Mutations in a minibinder against a nuclear transport factor 2 family protein

The target is a nuclear transport factor 2 family protein from Thermoleophilia.

Target sequence: MSQENVEIVRELTKRFEGGDRESWRQVVAKDAIWDTSATTIPQAGVYEGHVGIERFFTDWLGTWENPEVETQDLIDAGDSVIQVFRWKVRGKASGVETEATMFGVYDVREGWVVRFRQYESREQAIEAAGLSE

Starting minibinder sequence: MIVKFRKIDDDGTTYEIEVDPEDENKPVHGATETDDYLLDEAVFPATGKAQVIFLDKKTKKAKLLFGFKRI

Predicted complex (target, then binder):
């Protein structure tokens, strides 16, 4: 059921946001695809498997001082779940803090997260999840 | 050696960053300041990309800017 998928993604986001390097692996398929290539961030790309996902996070976290990710909303899209999330970051040179809203689409199959796609607009995420008709 | 990065917004506003990296394969952290704003920069010379916090000095509000390109 699609509500079960939302709860799976909710659990995954809690594990990521808590910094638990092992427990998120228990929700994400071993061959999952983490696709940030639709964004304009320097780390944009397609990352494969748990190793690829960890590399994405290592590179992104290293850019900032005290970076945080906070999920703002999870939207049921059937076999997919749309995440609205906020990056909270501090610049290493000036200490200036700010935040940006990002959008993600998680694909869930048989209780496993099998793909994540990241977008910089709500409309892109809605379309990717198949809801914008 | 000085390397330059530029972003042009939809309204034509242009932001420019210059850095002098000791090693082009390492990210460079720095700041660019004008009368109107501060840019807090993480610059990746090898990939030609940057991540930037923009601080508007008049309003005191900050935002992330993406889409800088090496020129």
């Amino acid at each position: 059921m699609s509500q079960e998928n939302v709860e799976i993604v909710r659990e995954l986001t809690k594990r990521f946001e808590g910094g638990d390097r092992e427990s998120w692996r228990q929700v994400v398929a071993k061959d999952a695809i983490w696709d940030t290539s639709a964004t304009t961030i320097p780390q944009a790309g397609v990352y494969e498997g748990h190793v690829g996902i960890e590399r994405f996070f290592t590179d992104w976290l290293g850019t900032w001082e005290n970076p945080e990710v906070e999920t703002q909303d999870l939207i049921d899209a059937g076999d997919s779940v749309i995440q609205v999330f906020r990056w909270k970051v501090r610049g290493k040179a000036s200490g200036v803090e700010t935040e940006a809203t990002m959008f993600g689409v998680y694909d869930v199959r048989e209780g496993w997260v099998v793909r994540f796609r990241q977008y910089e607009s709500r409309e892109q995420a809605i379309e990717a999840a198949g809801l914008s008709e | 050696m000085i390397v330059k990065f530029r972003k042009i917004d939809d309204d034509g506003t242009t932001y420019e960053i210059e850095v002098d990296p000791e090693d082009e394969n390492k990210p460079v952290h720095g700041a660019t300041e004008t009368d109107d704003y501060l840019l807090d920069e993480a610059v990746f010379p090898a990939t030609g990309k940057a991540q930037v916090i923009f601080l508007d000095k008049k309003t005191k509000k900050a935002k992330l800017l993406f889409g800088f390109k090496r020129i």

All structures and outcomes described here are computed predictions, not laboratory measurements.

The first mutant changes D to W at position 40 of the binder, and relative to the starting design, which serves as the reference, predicted binding deteriorates. D40 lies on the fourth strand, against target G91, A93 and S94, and forms hydrogen bonds with S94 and the backbone of A93. The mutant has no reliable pose, probably because an indole is too bulky to sit so close to this target loop.

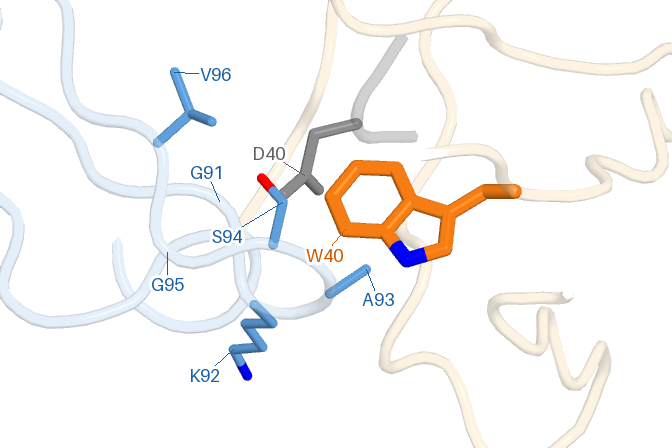
D to W at binder position 40, overlaid on the reference pose near target G91 to V96, with the old side chain gray, the new one orange and the target blue. Throughout, dashed lines are the polar contacts of just the one model drawn; the description keeps to bonds found in a majority of the models.

Changing L to R at position 64 brings a large decline in predicted binding. On the sixth strand, binder L64 rests against target W64, V89 and A100, whereas with arginine the complex cannot be modelled with confidence. The likely cause is the cost of burying a charge among nonpolar side chains.

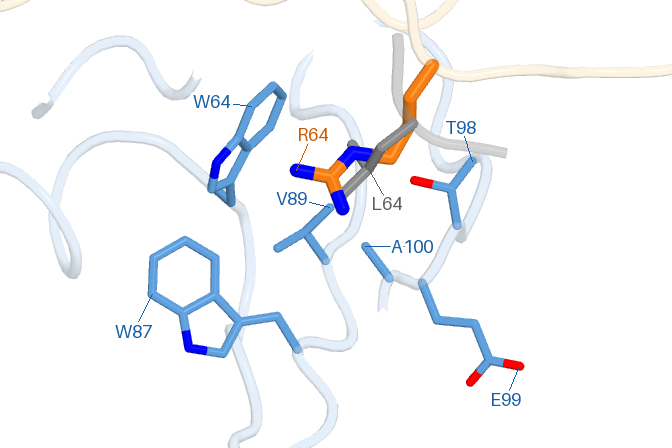
L to R at binder position 64, with target W64, V89 and A100.

When A to K is introduced at position 50, the modelled complex is much weaker. A50, on the fifth strand, only grazes target P42, and the mutant finds no dependable binding arrangement. So small a contact does not explain the loss, although a long, charged side chain may be hard to accommodate here.

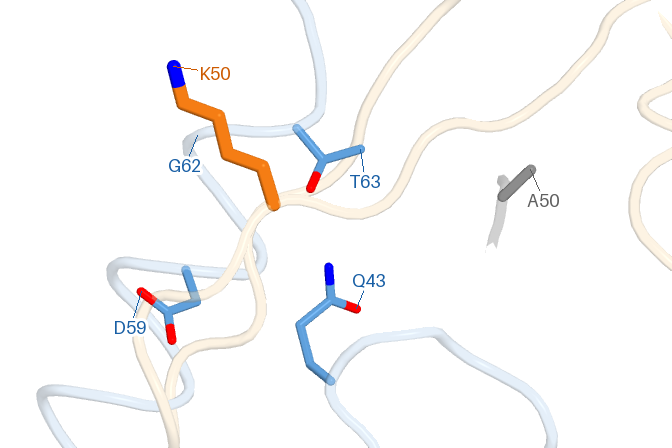
A to K at binder position 50, overlaid on the reference pose near target Q43, D59, G62 and T63.

For A to G at position 62, predicted binding is essentially unchanged. This sixth-strand residue forms a hydrogen bond to target T98 through its backbone, and glycine does the same. The methyl group therefore seems dispensable.

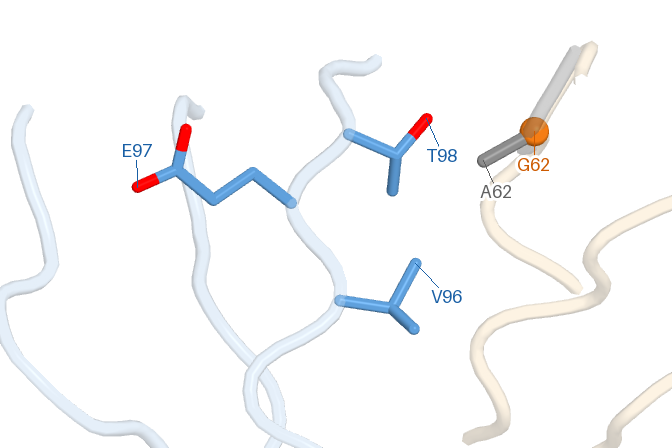
A to G at binder position 62, with target V96, E97 and T98.

Replacing L with W at position 64 produces no appreciable shift in predicted binding. The indole keeps the leucine's contacts with target W64, V89 and A100 and also reaches W60 and T98. However, binder K63 loses its backbone hydrogen bond to target T98, and binder F66 leaves target M102. The site appears to have room for a large ring, with gains and losses that may cancel.

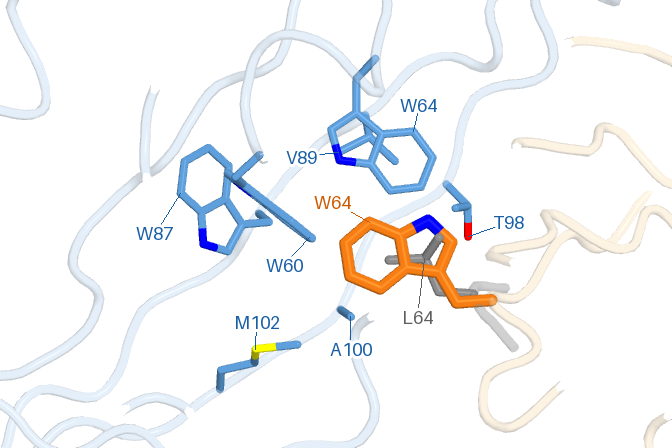
L to W at binder position 64, with target W60, W64, V89, T98 and A100.

With L to Y at position 64, the modelled complex is about as tight as the reference. Tyrosine retains the leucine's partners, adds target W87, T98 and E99, and forms hydrogen bonds with target W60 and W64. Binder F66 gains contact with target E120, while the backbone bond from binder K63 is again lost. A richer set of contacts thus need not improve the prediction, and an uncharged, largely nonpolar side chain seems sufficient.

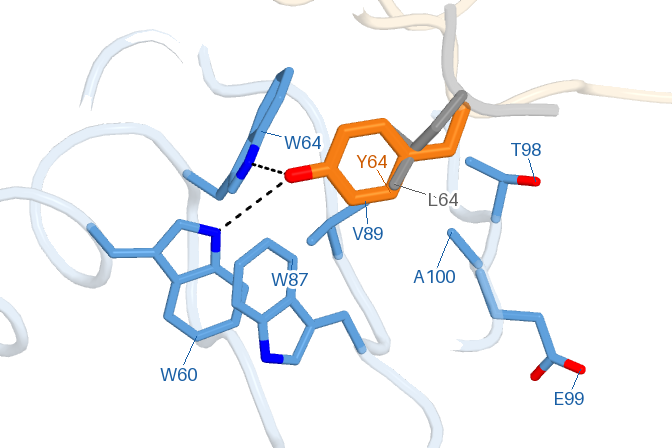
L to Y at binder position 64, with target W60, W64, W87 and V89.

For D to S at position 40, predicted binding holds roughly steady. Serine keeps a hydrogen bond to target S94 but gives up the aspartate's packing and its bonds to the loop backbone. Taken with the tryptophan result, this suggests that a small polar group suits the position and that a negative charge is not required.

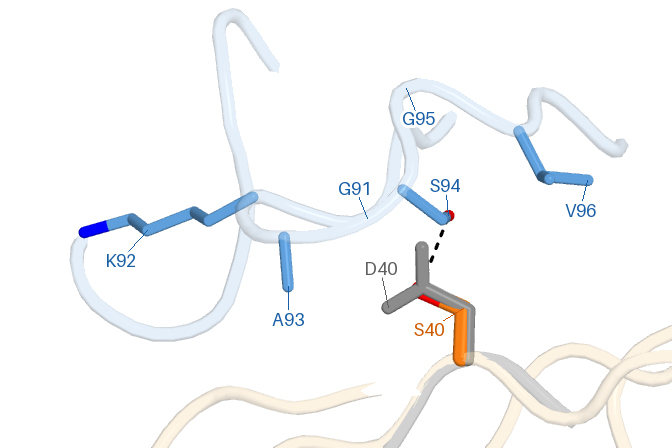
D to S at binder position 40, with target G91 to V96.

Changing T to L at position 47 brings an improvement in predicted binding. The threonine, in the loop between the fourth and fifth strands, has no lasting contact with the target, whereas leucine reaches target P42. Covering the nonpolar proline ring plausibly accounts for the gain, which comes despite the loss of the backbone bond from binder K63 to target T98. This mutant becomes the reference.

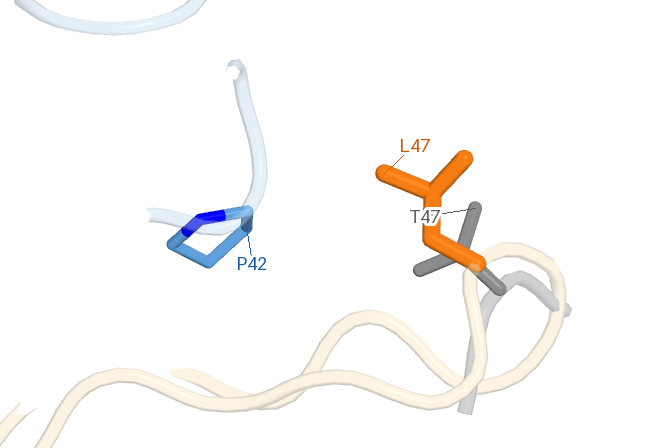
T to L at binder position 47, with target P42.

When H to F is introduced at position 29, the modelled complex is about as stable as before. On the third strand, either ring lies against target T63 and K92, so the polar atoms of histidine seem unnecessary in this setting. Binder F44 loses touch with target T63, and binder L64 with target V89, at no evident cost. The reference keeps its histidine.

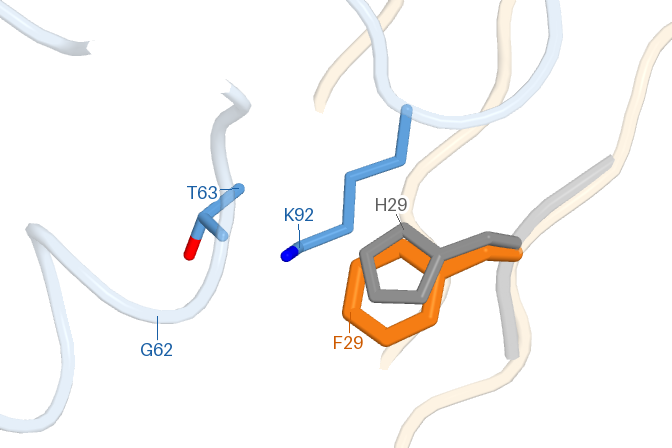
H to F at binder position 29, with target G62, T63 and K92.

For Q to A at position 51, predicted binding improves. Glutamine on the fifth strand sits against target P42 and W64, and alanine preserves both contacts, while binder F66 now reaches target W60. Removing a flexible polar group from these nonpolar surroundings may let the surfaces settle together more easily. The mutation joins L47 in the new reference.

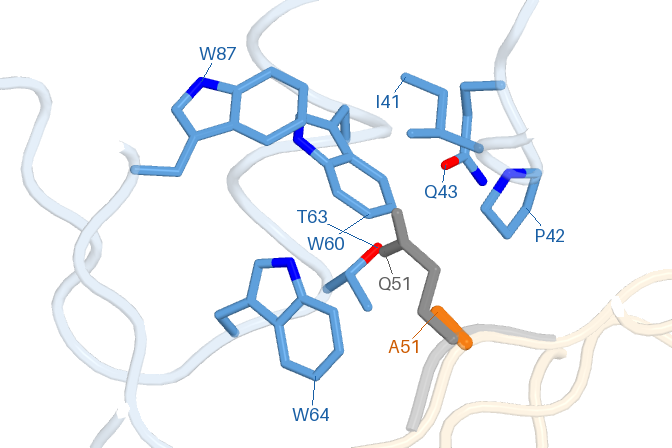
Q to A at binder position 51, with target P42, Q43, W60 and W64.

Changing H to F at position 29 in this new reference brings a steep decline in predicted binding. H29 still lies against target T63 and K92, but the mutant yields no trustworthy pose. The contacts do not explain why a previously neutral mutation now fails. It may depend on the alanine at binder position 51, or the prediction may simply be unstable.

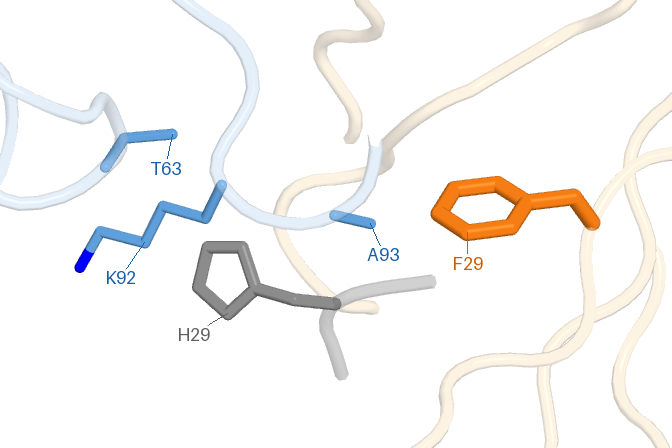
H to F at binder position 29, overlaid on the reference pose near target T63, K92 and A93.

When K to A is introduced at position 49, the modelled complex is far weaker. K49, on the fifth strand, lies against target P42, and without it the binder is no longer placed reliably. The long aliphatic stem of lysine probably helps cover the proline, though the loss of positive charge could also matter.

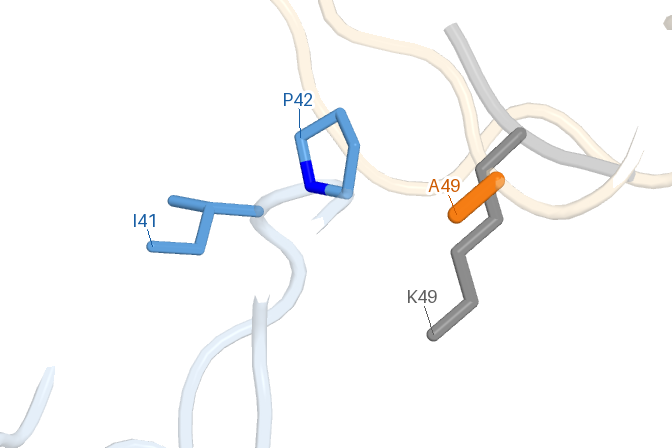
K to A at binder position 49, overlaid on the reference pose near target I41 and P42.

For F to L at position 66, predicted binding strengthens. In the loop after the sixth strand, phenylalanine touches target T40, I41, W60 and M102. Leucine keeps only T40 and I41, and binder L64 also loses contact with target V89. The contacts alone do not explain the gain, but a smaller hydrophobic side chain may fit with less strain. The mutation is carried forward with L47 and A51.

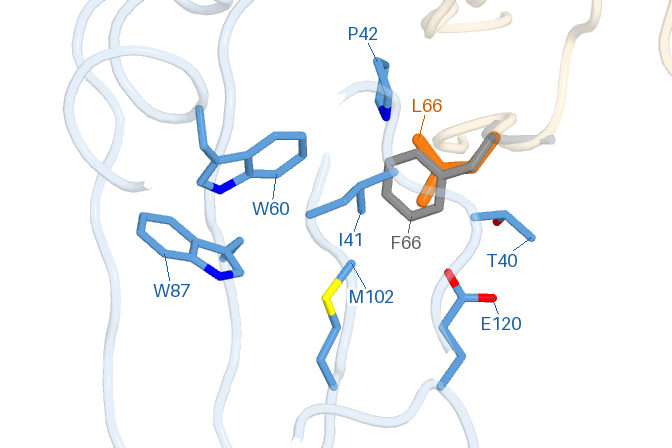
F to L at binder position 66, with target T40, I41, W60 and M102.

Replacing K with R at position 49 leaves predicted binding much as it was. Arginine still covers target P42 and adds hydrogen bonds to the backbone of target P42 and A44, without a net benefit. Since both basic residues serve where alanine does not, length, charge or both appear to matter. Lysine stays in the reference.

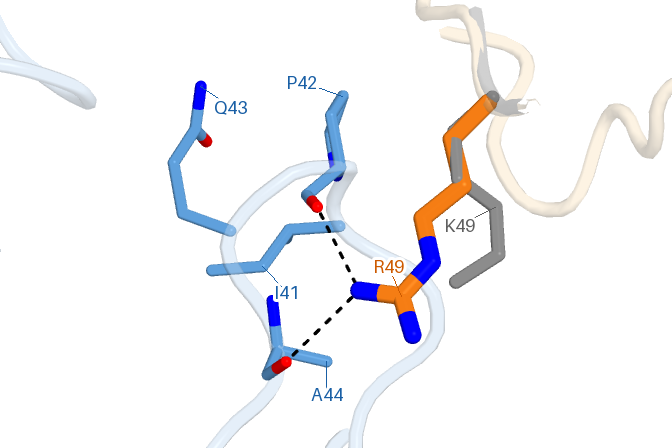
K to R at binder position 49, with target I41 to A44.

When G to A is introduced at position 67, the modelled complex is greatly weakened. This loop glycine forms a backbone-to-backbone hydrogen bond with target T40, and the alanine mutant has no well-defined pose. The added methyl group may crowd the target or disfavor a backbone conformation that glycine adopts easily.

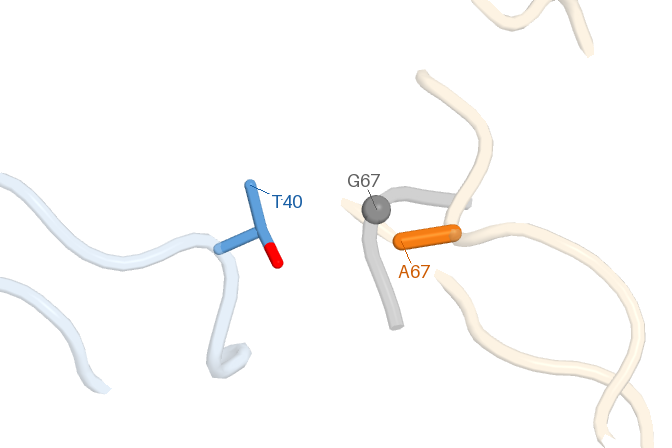
G to A at binder position 67, overlaid on the reference pose near target T40.

For H to F at position 29, now made in the reference containing L66, predicted binding is about the same. Phenylalanine takes over the histidine's contacts with target T63 and K92. Because A51 is present here too, that alanine does not in itself rule out the mutation, and the earlier loss remains unexplained. Histidine is retained.

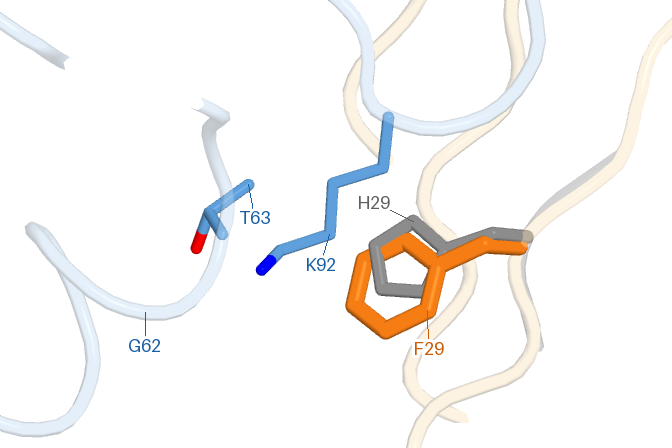
H to F at binder position 29, with target G62, T63 and K92.

Changing A to T at position 62 produces little shift in predicted binding. Where alanine offers only a backbone bond to target T98, threonine packs against T98 and forms hydrogen bonds with it and with the backbone of target E97. Binder H29 meanwhile loses contact with target T63. As with glycine, the identity of a small residue here seems to matter little.

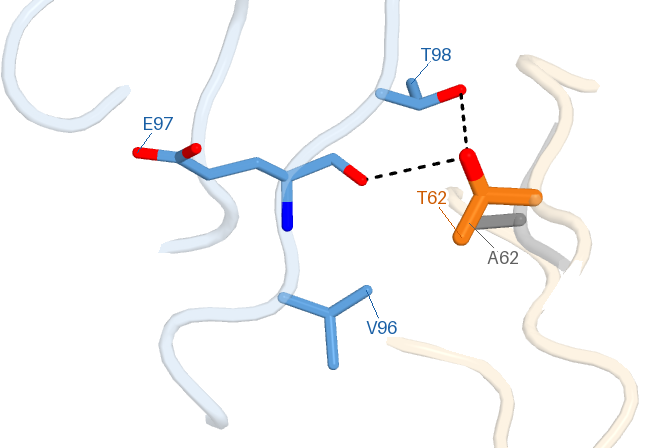
A to T at binder position 62, with target V96, E97 and T98.

When E to F is introduced at position 41, the modelled complex is weaker. Neither side chain at this fourth-strand position makes a persistent contact with the target, yet the backbone bond between binder G67 and target T40 disappears. The effect is presumably indirect, perhaps a small rearrangement of the binder that displaces this loop.

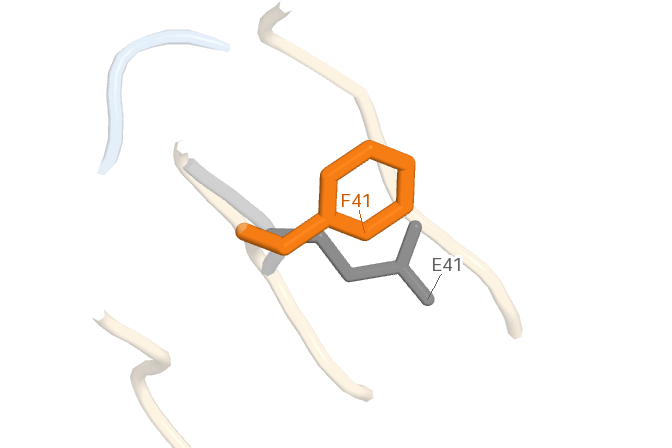
E to F at binder position 41, with no target residue near enough to be drawn.

For F to L at position 44, predicted binding deteriorates sharply. The ring of F44, on the fourth strand, lies against target P42 and T63, and with leucine no credible pose remains. Hydrophobicity alone is evidently not enough, and the broad, flat ring may be needed to span these two residues.

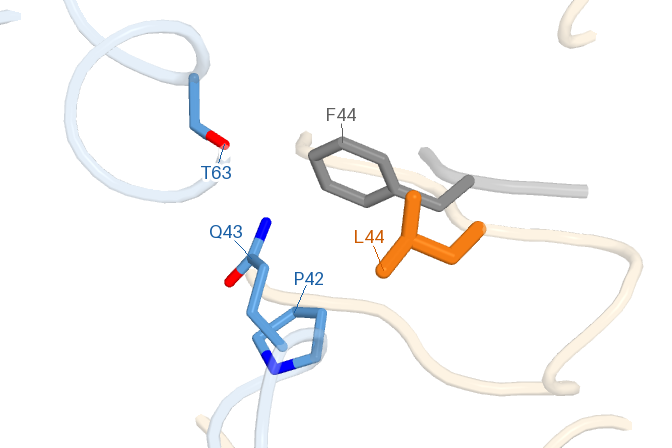
F to L at binder position 44, with target P42, Q43 and T63.

The best design overall carries T to L at position 47, Q to A at position 51 and F to L at position 66. It is predicted to bind far better than the starting design, and its interface is modelled with confidence. The contact between binder L47 and target P42 is not evident in this final model, so that explanation for its benefit remains tentative.

Final minibinder sequence: MIVKFRKIDDDGTTYEIEVDPEDENKPVHGATETDDYLLDEAVFPALGKAAVIFLDKKTKKAKLLLGFKRI

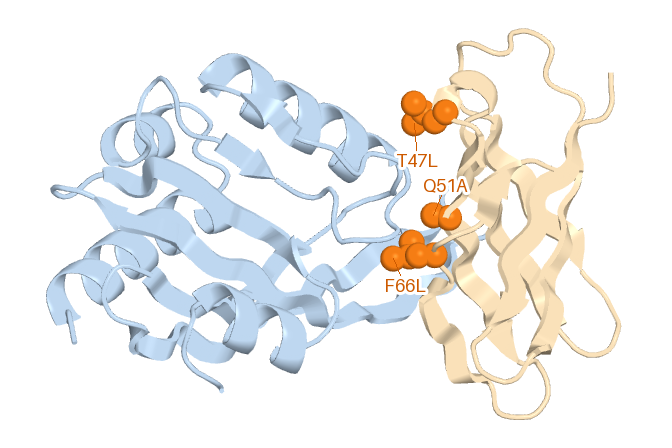
The final complex, with the target pale blue, the binder pale orange and the side chains that differ from the start as orange spheres.

The predictions favor a binder that covers target P42 and the nonpolar surface around target W64 with side chains of well-matched size. Around P42, they favor an aromatic ring at binder position 44, a long basic residue at 49, leucine over threonine at 47 and alanine over glutamine at 51. Against target W64 and A100, binder position 64 accepts leucine, tryptophan or tyrosine. Binder I53 and L55 extend this packing toward target V96, although neither is tested by mutation.

Beside target T40 and I41, the predictions prefer leucine to phenylalanine at binder position 66, followed by glycine at 67 for its backbone bond. At the target loop bearing S94, they favor a small hydrogen-bonding residue at binder position 40, with histidine the safer choice at 29, next to target K92. Binder position 62 needs to bond to target T98 only through its backbone and tolerates several small residues. The binder changes that the predictions disfavor are a bulky ring at 40 or 41, leucine at 44, alanine at 49 or 67, lysine at 50 and arginine at 64. Extra contacts and hydrogen bonds are not, by themselves, a dependable guide to better predicted binding.